The binder covers a largely helical patch of the CheW protein from Saccharophagus degradans, where aliphatic and aromatic side chains lie beside a few polar ones. It is a minibinder of 78 residues, and it meets this surface with its third and fourth helices.

Target sequence: MAKFKTSLFHYKDIAISVSTFNGLLGVYVRRYFYSSTLKKCGDGLTVFFGAYICYEDVAIGNDCTIEEYSLLSRCELGNDVVIAAGVSVMSGAHHHNIRDLDTLFRKSQGLLKTVRIGDNTWIGTKSVIMNDIAANSIVGAGAVVTRPVNEFDIVAGVPAKVIGSRKA

Starting binder: QSWEDLMFEILYALAKGEDVDELIEEFLEALKGMDKTDRAVPVIALIALLQANGPSEEEIIELLEKLLEKAEEEEEEE

Folding the sequences together gives this model.
Amino acid sequence: MAKFKTSLFHYKDIAISVSTFNGLLGVYVRRYFYSSTLKKCGDGLTVFFGAYICYEDVAIGNDCTIEEYSLLSRCELGNDVVIAAGVSVMSGAHHHNIRDLDTLFRKSQGLLKTVRIGDNTWIGTKSVIMNDIAANSIVGAGAVVTRPVNEFDIVAGVPAKVIGSRKA
Amino acid sequence: QSWEDLMFEILYALAKGEDVDELIEEFLEALKGMDKTDRAVPVIALIALLQANGPSEEEIIELLEKLLEKAEEEEEEE
């Protein structure tokens, strides 16, 4: 018998539902939910109102914060990661063959590529993350990260460019 | 005993100020036949029930912390 798989549409629907619990209670509901369902979830996860993670095949380290309305696709977060409000972590930007003119986009299938975000990173509000972020780096508000960010770099802009280093 | 019945027993015990630890264990035991992700749904339903029916936010948060602690203990045994 075919059975409903909860890992695709059901998981995201549950995640969206728990994203609407207000206040401190909401933080604890989401902590329970993600700690009990994700592939790996460390201690101290704080997920604010309206933010959600789309897939259970996600790993999160200790003491991460995901602020309001952020959306995380398939990713791996290290420890002490701060995702500011309205961030999109996107795992599928180039997993489809966009040059296949014979396949409708809605029928195209592709692979989600895990985005890795290292320890002690600060991802600025309303940024879009489409590639790996090394540890100890900063992504400026509104940045669109299309290429890997190196450790200690500060990046900003669309597309994001290195604008400084924390080790100056 | 179904997890649905146990939700109401937990609500009533909290309303009476009674210890719910045994009921929590029974509740989690009733979920063991479910896939890991599916087990979250009864817990969320319990929280929504309690939120609507009188237990304080602090009581509900304490319950969630107990639920998480017991779930982690079972994973360590495996």

All structures and outcomes here come from computation, and none from experiment. Each variant is built on and compared with the reference, the best design so far, which at first is the starting binder. Changes are always in the binder.

How would Asp38Glu/Lys66Met/Glu78Gln change the binder's engagement with the target? It is predicted to weaken engagement. In helix 3, Asp38 grazes target Thr6, whereas Glu38 makes no lasting contact; positions 66 and 78 make none before or after. The binder shifts, gaining contacts with target Ser36 and Phe4, while its Thr37 leaves target Tyr11 and its Leu68 leaves target Tyr32 and Ser35. No single change can be blamed, and none is kept.

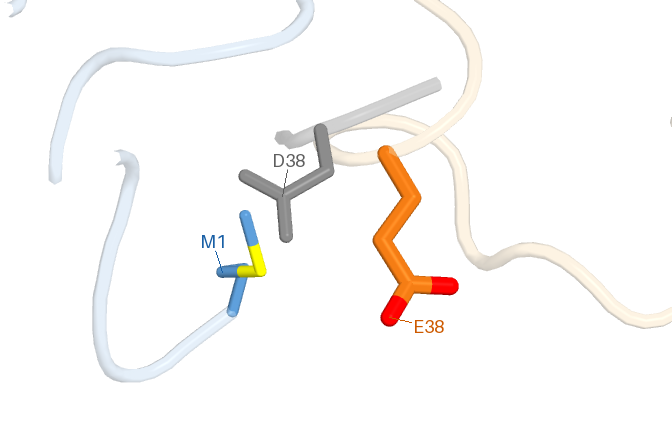
Asp38Glu with target Met1, the old binder laid onto the new pose, showing the old side chain in gray, the new in orange and the target in blue. Only one of the repeated predictions is pictured each time, with dashes for its possible hydrogen bonds; only those that persist from model to model count as bonds in the text.

Does the Leu68Gly variant gain or lose affinity for the target? It loses a great deal of predicted affinity. Leu68, in helix 4, rests against target Tyr32 and Ser35, and with glycine there the binder cannot be placed reliably. Glycine removes the side chain and tends to loosen helices, and either effect could contribute. Leucine stays.

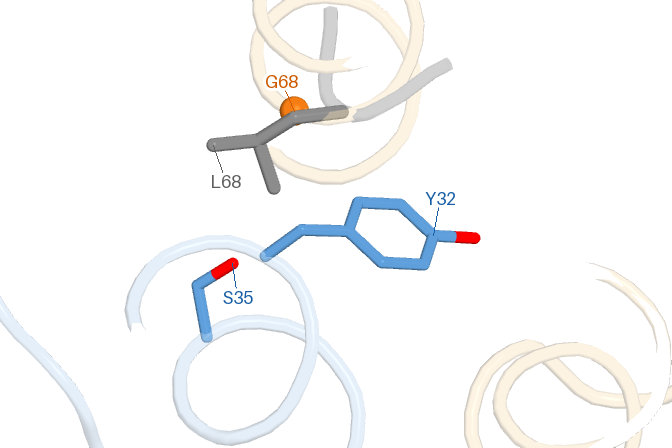
Leu68Gly with target Tyr32 and Ser35.

What is the expected effect of Val41Ala on binding? Strongly negative. Val41, in helix 3, sits against target Ile14, but alanine only brushes that residue and target Phe4. The binder moves, and despite some new contacts it loses others at target Tyr11, Phe21 and Tyr32. Valine's extra nonpolar bulk probably helps seat the helix, and it is retained.

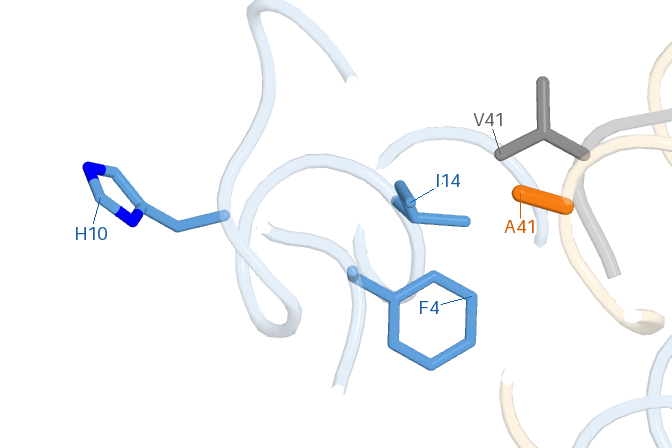
Val41Ala with target Phe4, His10 and Ile14.

Is the Ala71Leu variant better, worse or a tie? Better, by prediction. Ala71, in helix 4, has no stable contact, while leucine reaches target Tyr32, Ser35 and Ser36. Nearby, binder Leu68 trades target Tyr32 and Ser35 for Arg31. The longer side chain appears to extend the interface over surface that alanine cannot reach. This variant becomes the reference.

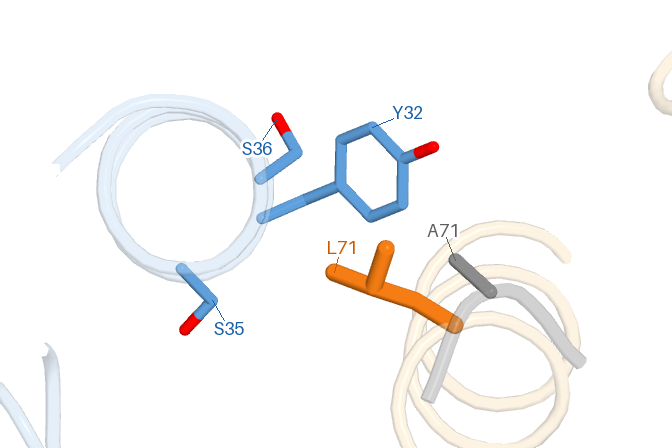
Ala71Leu with target Tyr32, Ser35 and Ser36.

How would Ile60Thr alter engagement? It greatly weakens modelled engagement. Both side chains at this helix 4 position touch target Leu25, but threonine is smaller and brings a hydroxyl to a greasy neighbor, a likely source of the penalty. A new hydrogen bond from binder Glu57 to the backbone of target Leu25 does not make up for it. The reference keeps isoleucine.

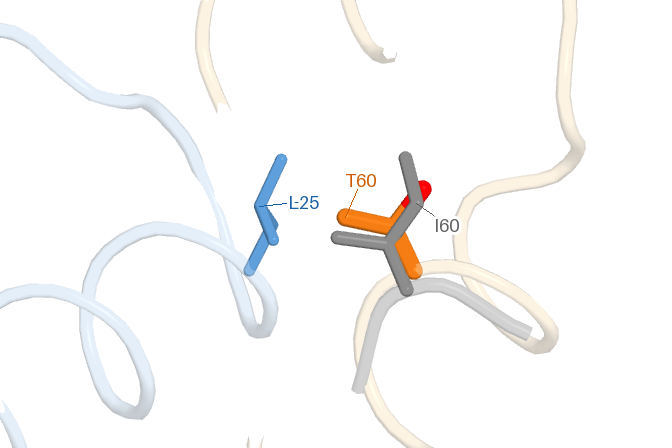
Ile60Thr with target Leu25.

Does Ile61Phe/Glu65Gly/Glu75Gln gain or lose affinity? Its computed affinity falls sharply. In the reference's helix 4, Ile61 lies against target Leu24, Leu25 and Tyr28, Glu65 meets the same tyrosine, and Glu75 skims target Ser35. The variant has no dependable bound arrangement, so its contacts are unknown. Crowding by phenylalanine and a helix loosened by glycine are both plausible, but cannot be separated. All three changes are dropped.

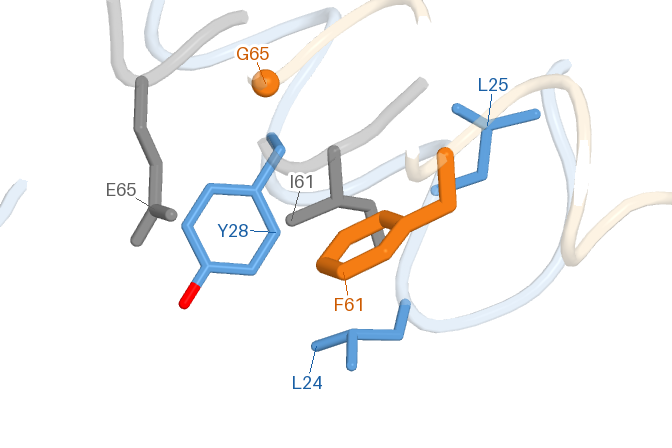
Ile61Phe and Glu65Gly with target Leu24, Leu25 and Tyr28.

What effect does Glu4Arg/Gln51Arg/Leu67Tyr have on binding? The prediction is strongly negative. Before the changes, binder Gln51 in helix 3 touches target Phe21 and Leu25, Leu67 in helix 4 touches target Tyr32, and Glu4 in helix 1 has no regular partner. Afterward, the binder's placement is uncertain. A charge beside nonpolar residues or a bulkier ring against the tyrosine might be responsible, though neither is tested alone. The reference stands.

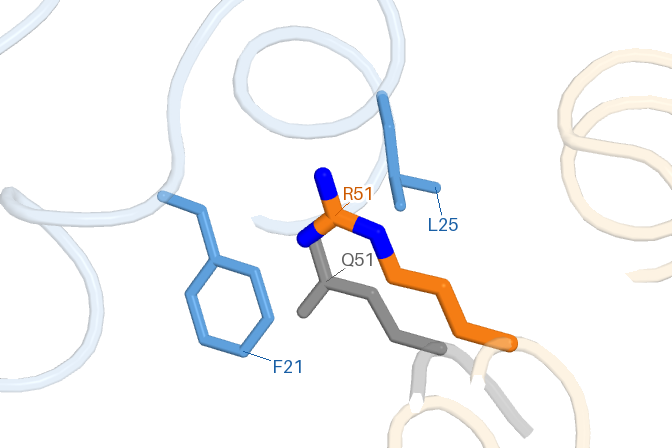
Gln51Arg with target Phe21 and Leu25.

Better, worse or tie for Asp38Glu alone? A predicted tie. Glutamate keeps the charge and adds a methylene, turning a faint touch on target Thr6 into a fuller contact. That contact seems to be worth little, and the reference keeps aspartate.

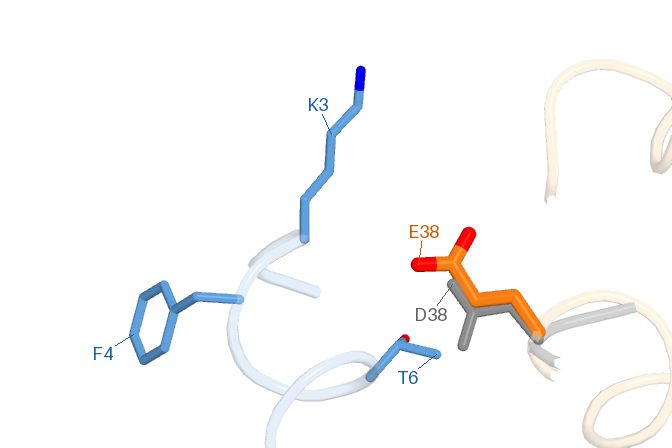
Asp38Glu with target Lys3, Phe4 and Thr6.

How would Leu71Thr affect engagement? It is expected to weaken it. Leucine lies snugly against target Tyr32, Ser35 and Ser36, which the shorter threonine scarcely reaches. Binder Thr37 also exchanges its contact with target Tyr11 for a hydrogen bond to the backbone of target Ser36. Together with the alanine result, this suggests that position 71 benefits from nonpolar reach. Leucine remains.

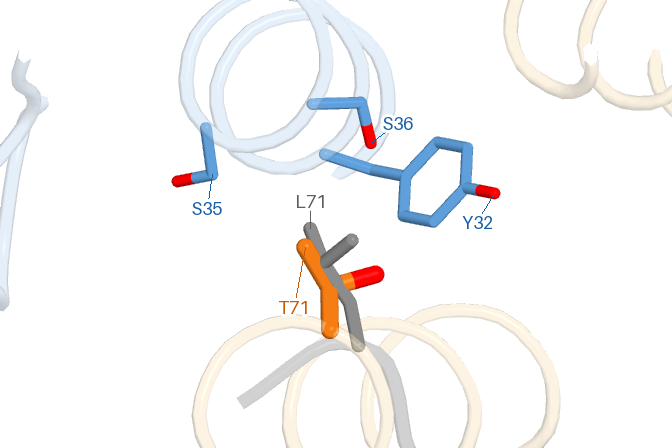
Leu71Thr with target Tyr32, Ser35 and Ser36.

Does the Glu4Asp variant gain or lose affinity? Neither; predicted affinity is about the same. Neither acid holds a contact with the target from helix 1. Elsewhere, binder Thr37 leaves target Tyr11 and hydrogen bonds to the backbone of target Ser36, binder Glu65 hydrogen bonds to target Tyr28, and binder Leu68 meets target Tyr32. These rearrangements bring no clear net benefit, and the change is not adopted.

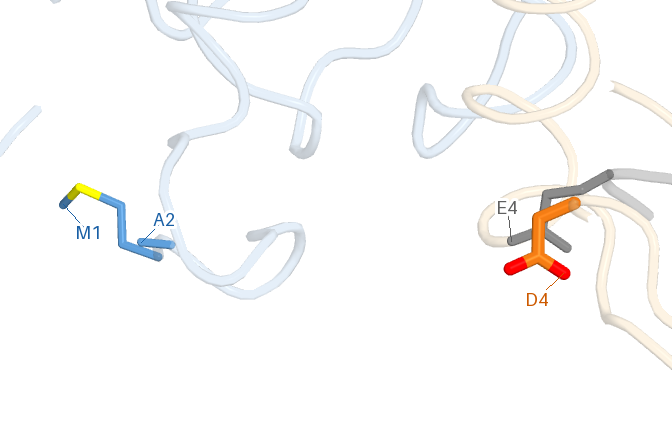
Glu4Asp with target Met1 and Ala2.

What is the modelled effect of Glu4Arg/Glu57Gly/Leu68Gln on binding? Strongly negative. Position 4 still has no partner, glycine in helix 4 gives up Glu57's light touch on target Leu25, and Gln68 meets target Tyr32 where leucine met Arg31. Binder Leu71 also loses target Ser35 and Ser36, and binder Thr37 loses target Tyr11. Disturbed packing along helix 4 may explain the result, but each change's share is unknown. The variant is set aside.

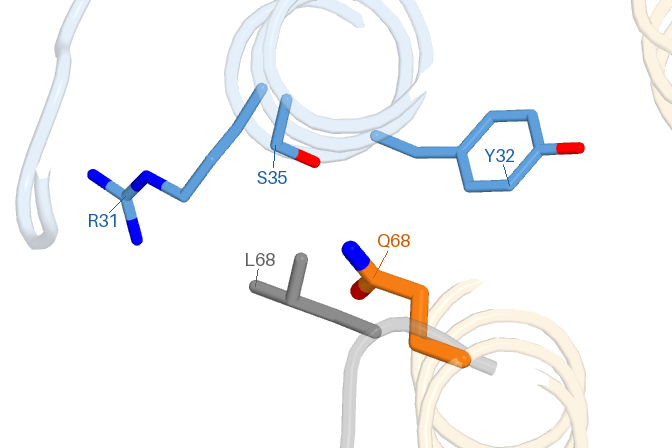
Leu68Gln with target Arg31, Tyr32 and Ser35.

Is Asp38Glu/Val41Ala/Leu68Gly better, worse or a tie? Far worse, as computed. The binder shifts, with Glu38 out of steady reach of target Thr6 and Ala41 parted from target Ile14. Gly68 merely skirts target Tyr32, in place of leucine's contact with Arg31. The result agrees with the earlier losses from Val41Ala and Leu68Gly individually, and nothing is carried forward.

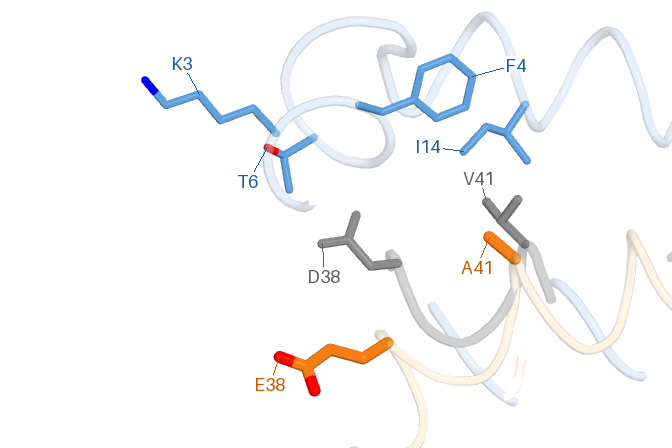
Val41Ala and Asp38Glu with target Lys3, Phe4, Thr6 and Ile14.

How would Ile61Leu change engagement? It is predicted to weaken engagement greatly. Leucine touches target Leu24, Leu25 and Tyr28 just as isoleucine does, so these contacts do not explain the loss. Farther away, target Tyr32 loses binder Leu64 and gains binder Leu68, while binder Thr37 leaves target Tyr11. Moving the side chain's branch point may subtly alter how helix 4 fits. Isoleucine stays.

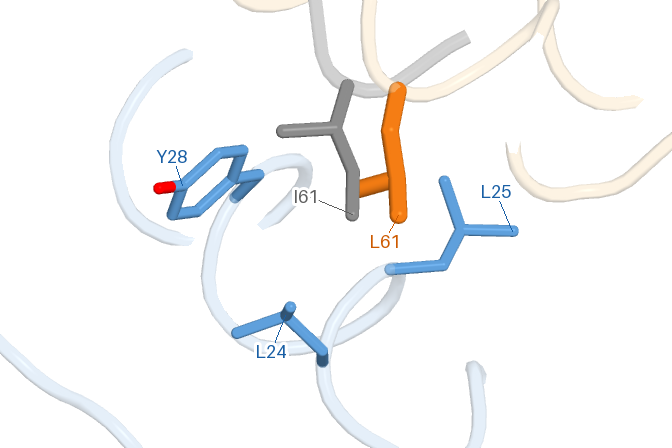
Ile61Leu with target Leu24, Leu25 and Tyr28.

Does Met34Gln/Asp38Glu/Pro55Ile gain or lose affinity? It gains predicted affinity. Binder positions 34 and 55 lie in loops and have no persistent target contact in either form, and position 38 loses its slight touch on target Thr6, so the contacts offer no explanation. Since Asp38Glu alone ties, the loop changes may matter, perhaps through how the helices are held, but neither is isolated. All three enter the reference.

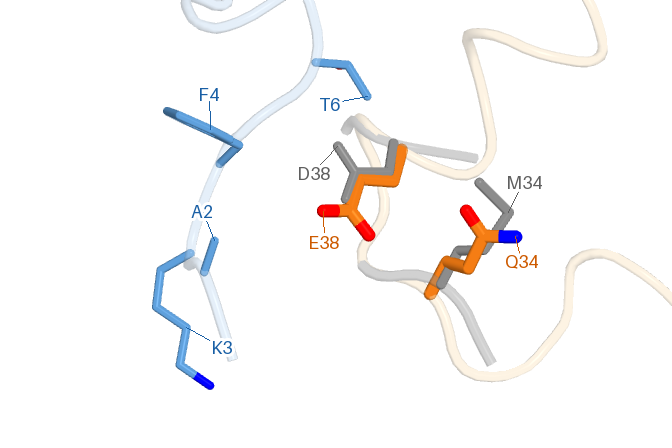
Asp38Glu and Met34Gln with target Ala2, Lys3, Phe4 and Thr6.

What effect does Ile61Leu have on binding in this new reference? The predicted effect is strongly negative. Leucine again keeps isoleucine's contacts with target Leu24, Leu25 and Tyr28, and binder Leu68 now reaches that tyrosine too. Binder Leu64 loses nothing this time, so its earlier separation from target Tyr32 cannot account for both results. A preference for isoleucine's shape is the simpler inference, and the change is rejected.

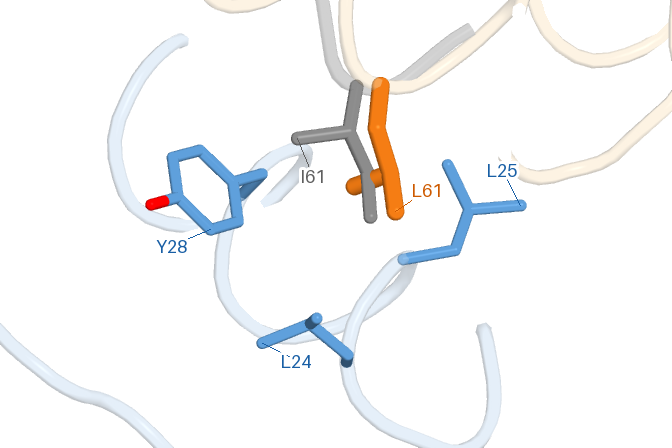
Ile61Leu alongside target Leu24, Leu25 and Tyr28.

The best design overall is Met34Gln/Asp38Glu/Pro55Ile/Ala71Leu. It is predicted to bind better than the starting binder, and its interface is modelled with confidence.

Final binder: QSWEDLMFEILYALAKGEDVDELIEEFLEALKGQDKTERAVPVIALIALLQANGISEEEIIELLEKLLEKLEEEEEEE

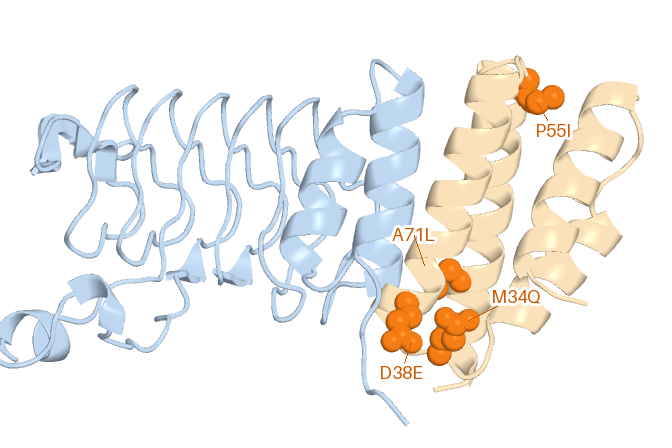
The final complex, with the target in pale blue, the binder in pale orange and the side chains that differ from the start as orange spheres.

Against this target, the predictions favor a mostly nonpolar face spread across two helices. On helix 3, binder Val41 meets target Ile14 and does much better than alanine. Around it, binder Thr37, Ala40, Val43 and Ile44 cover target Tyr11, Val18, Phe21, Tyr32 and Phe33, although no variant probes those binder positions.

On helix 4, they favor isoleucine at position 60 against target Leu25, and at position 61 against target Leu24, Leu25 and Tyr28, where even leucine fares badly. Binder Leu64 and Leu67 continue the nonpolar strip over target Tyr32. Leucine is preferred to glycine at position 68, beside target Arg31, and to alanine or threonine at position 71, where it reaches target Ser35 and Ser36.

The predictions argue against shrinking these side chains or making them polar, and every variant that puts glycine in helix 4 does far worse. Swapping one acid for the other at binder position 4 or 38 makes little difference alone, and an added hydrogen bond is no guarantee of improvement. Binder Gln34, Glu38 and Ile55 are favored as a set, which suggests that positions outside the contact surface also deserve attention.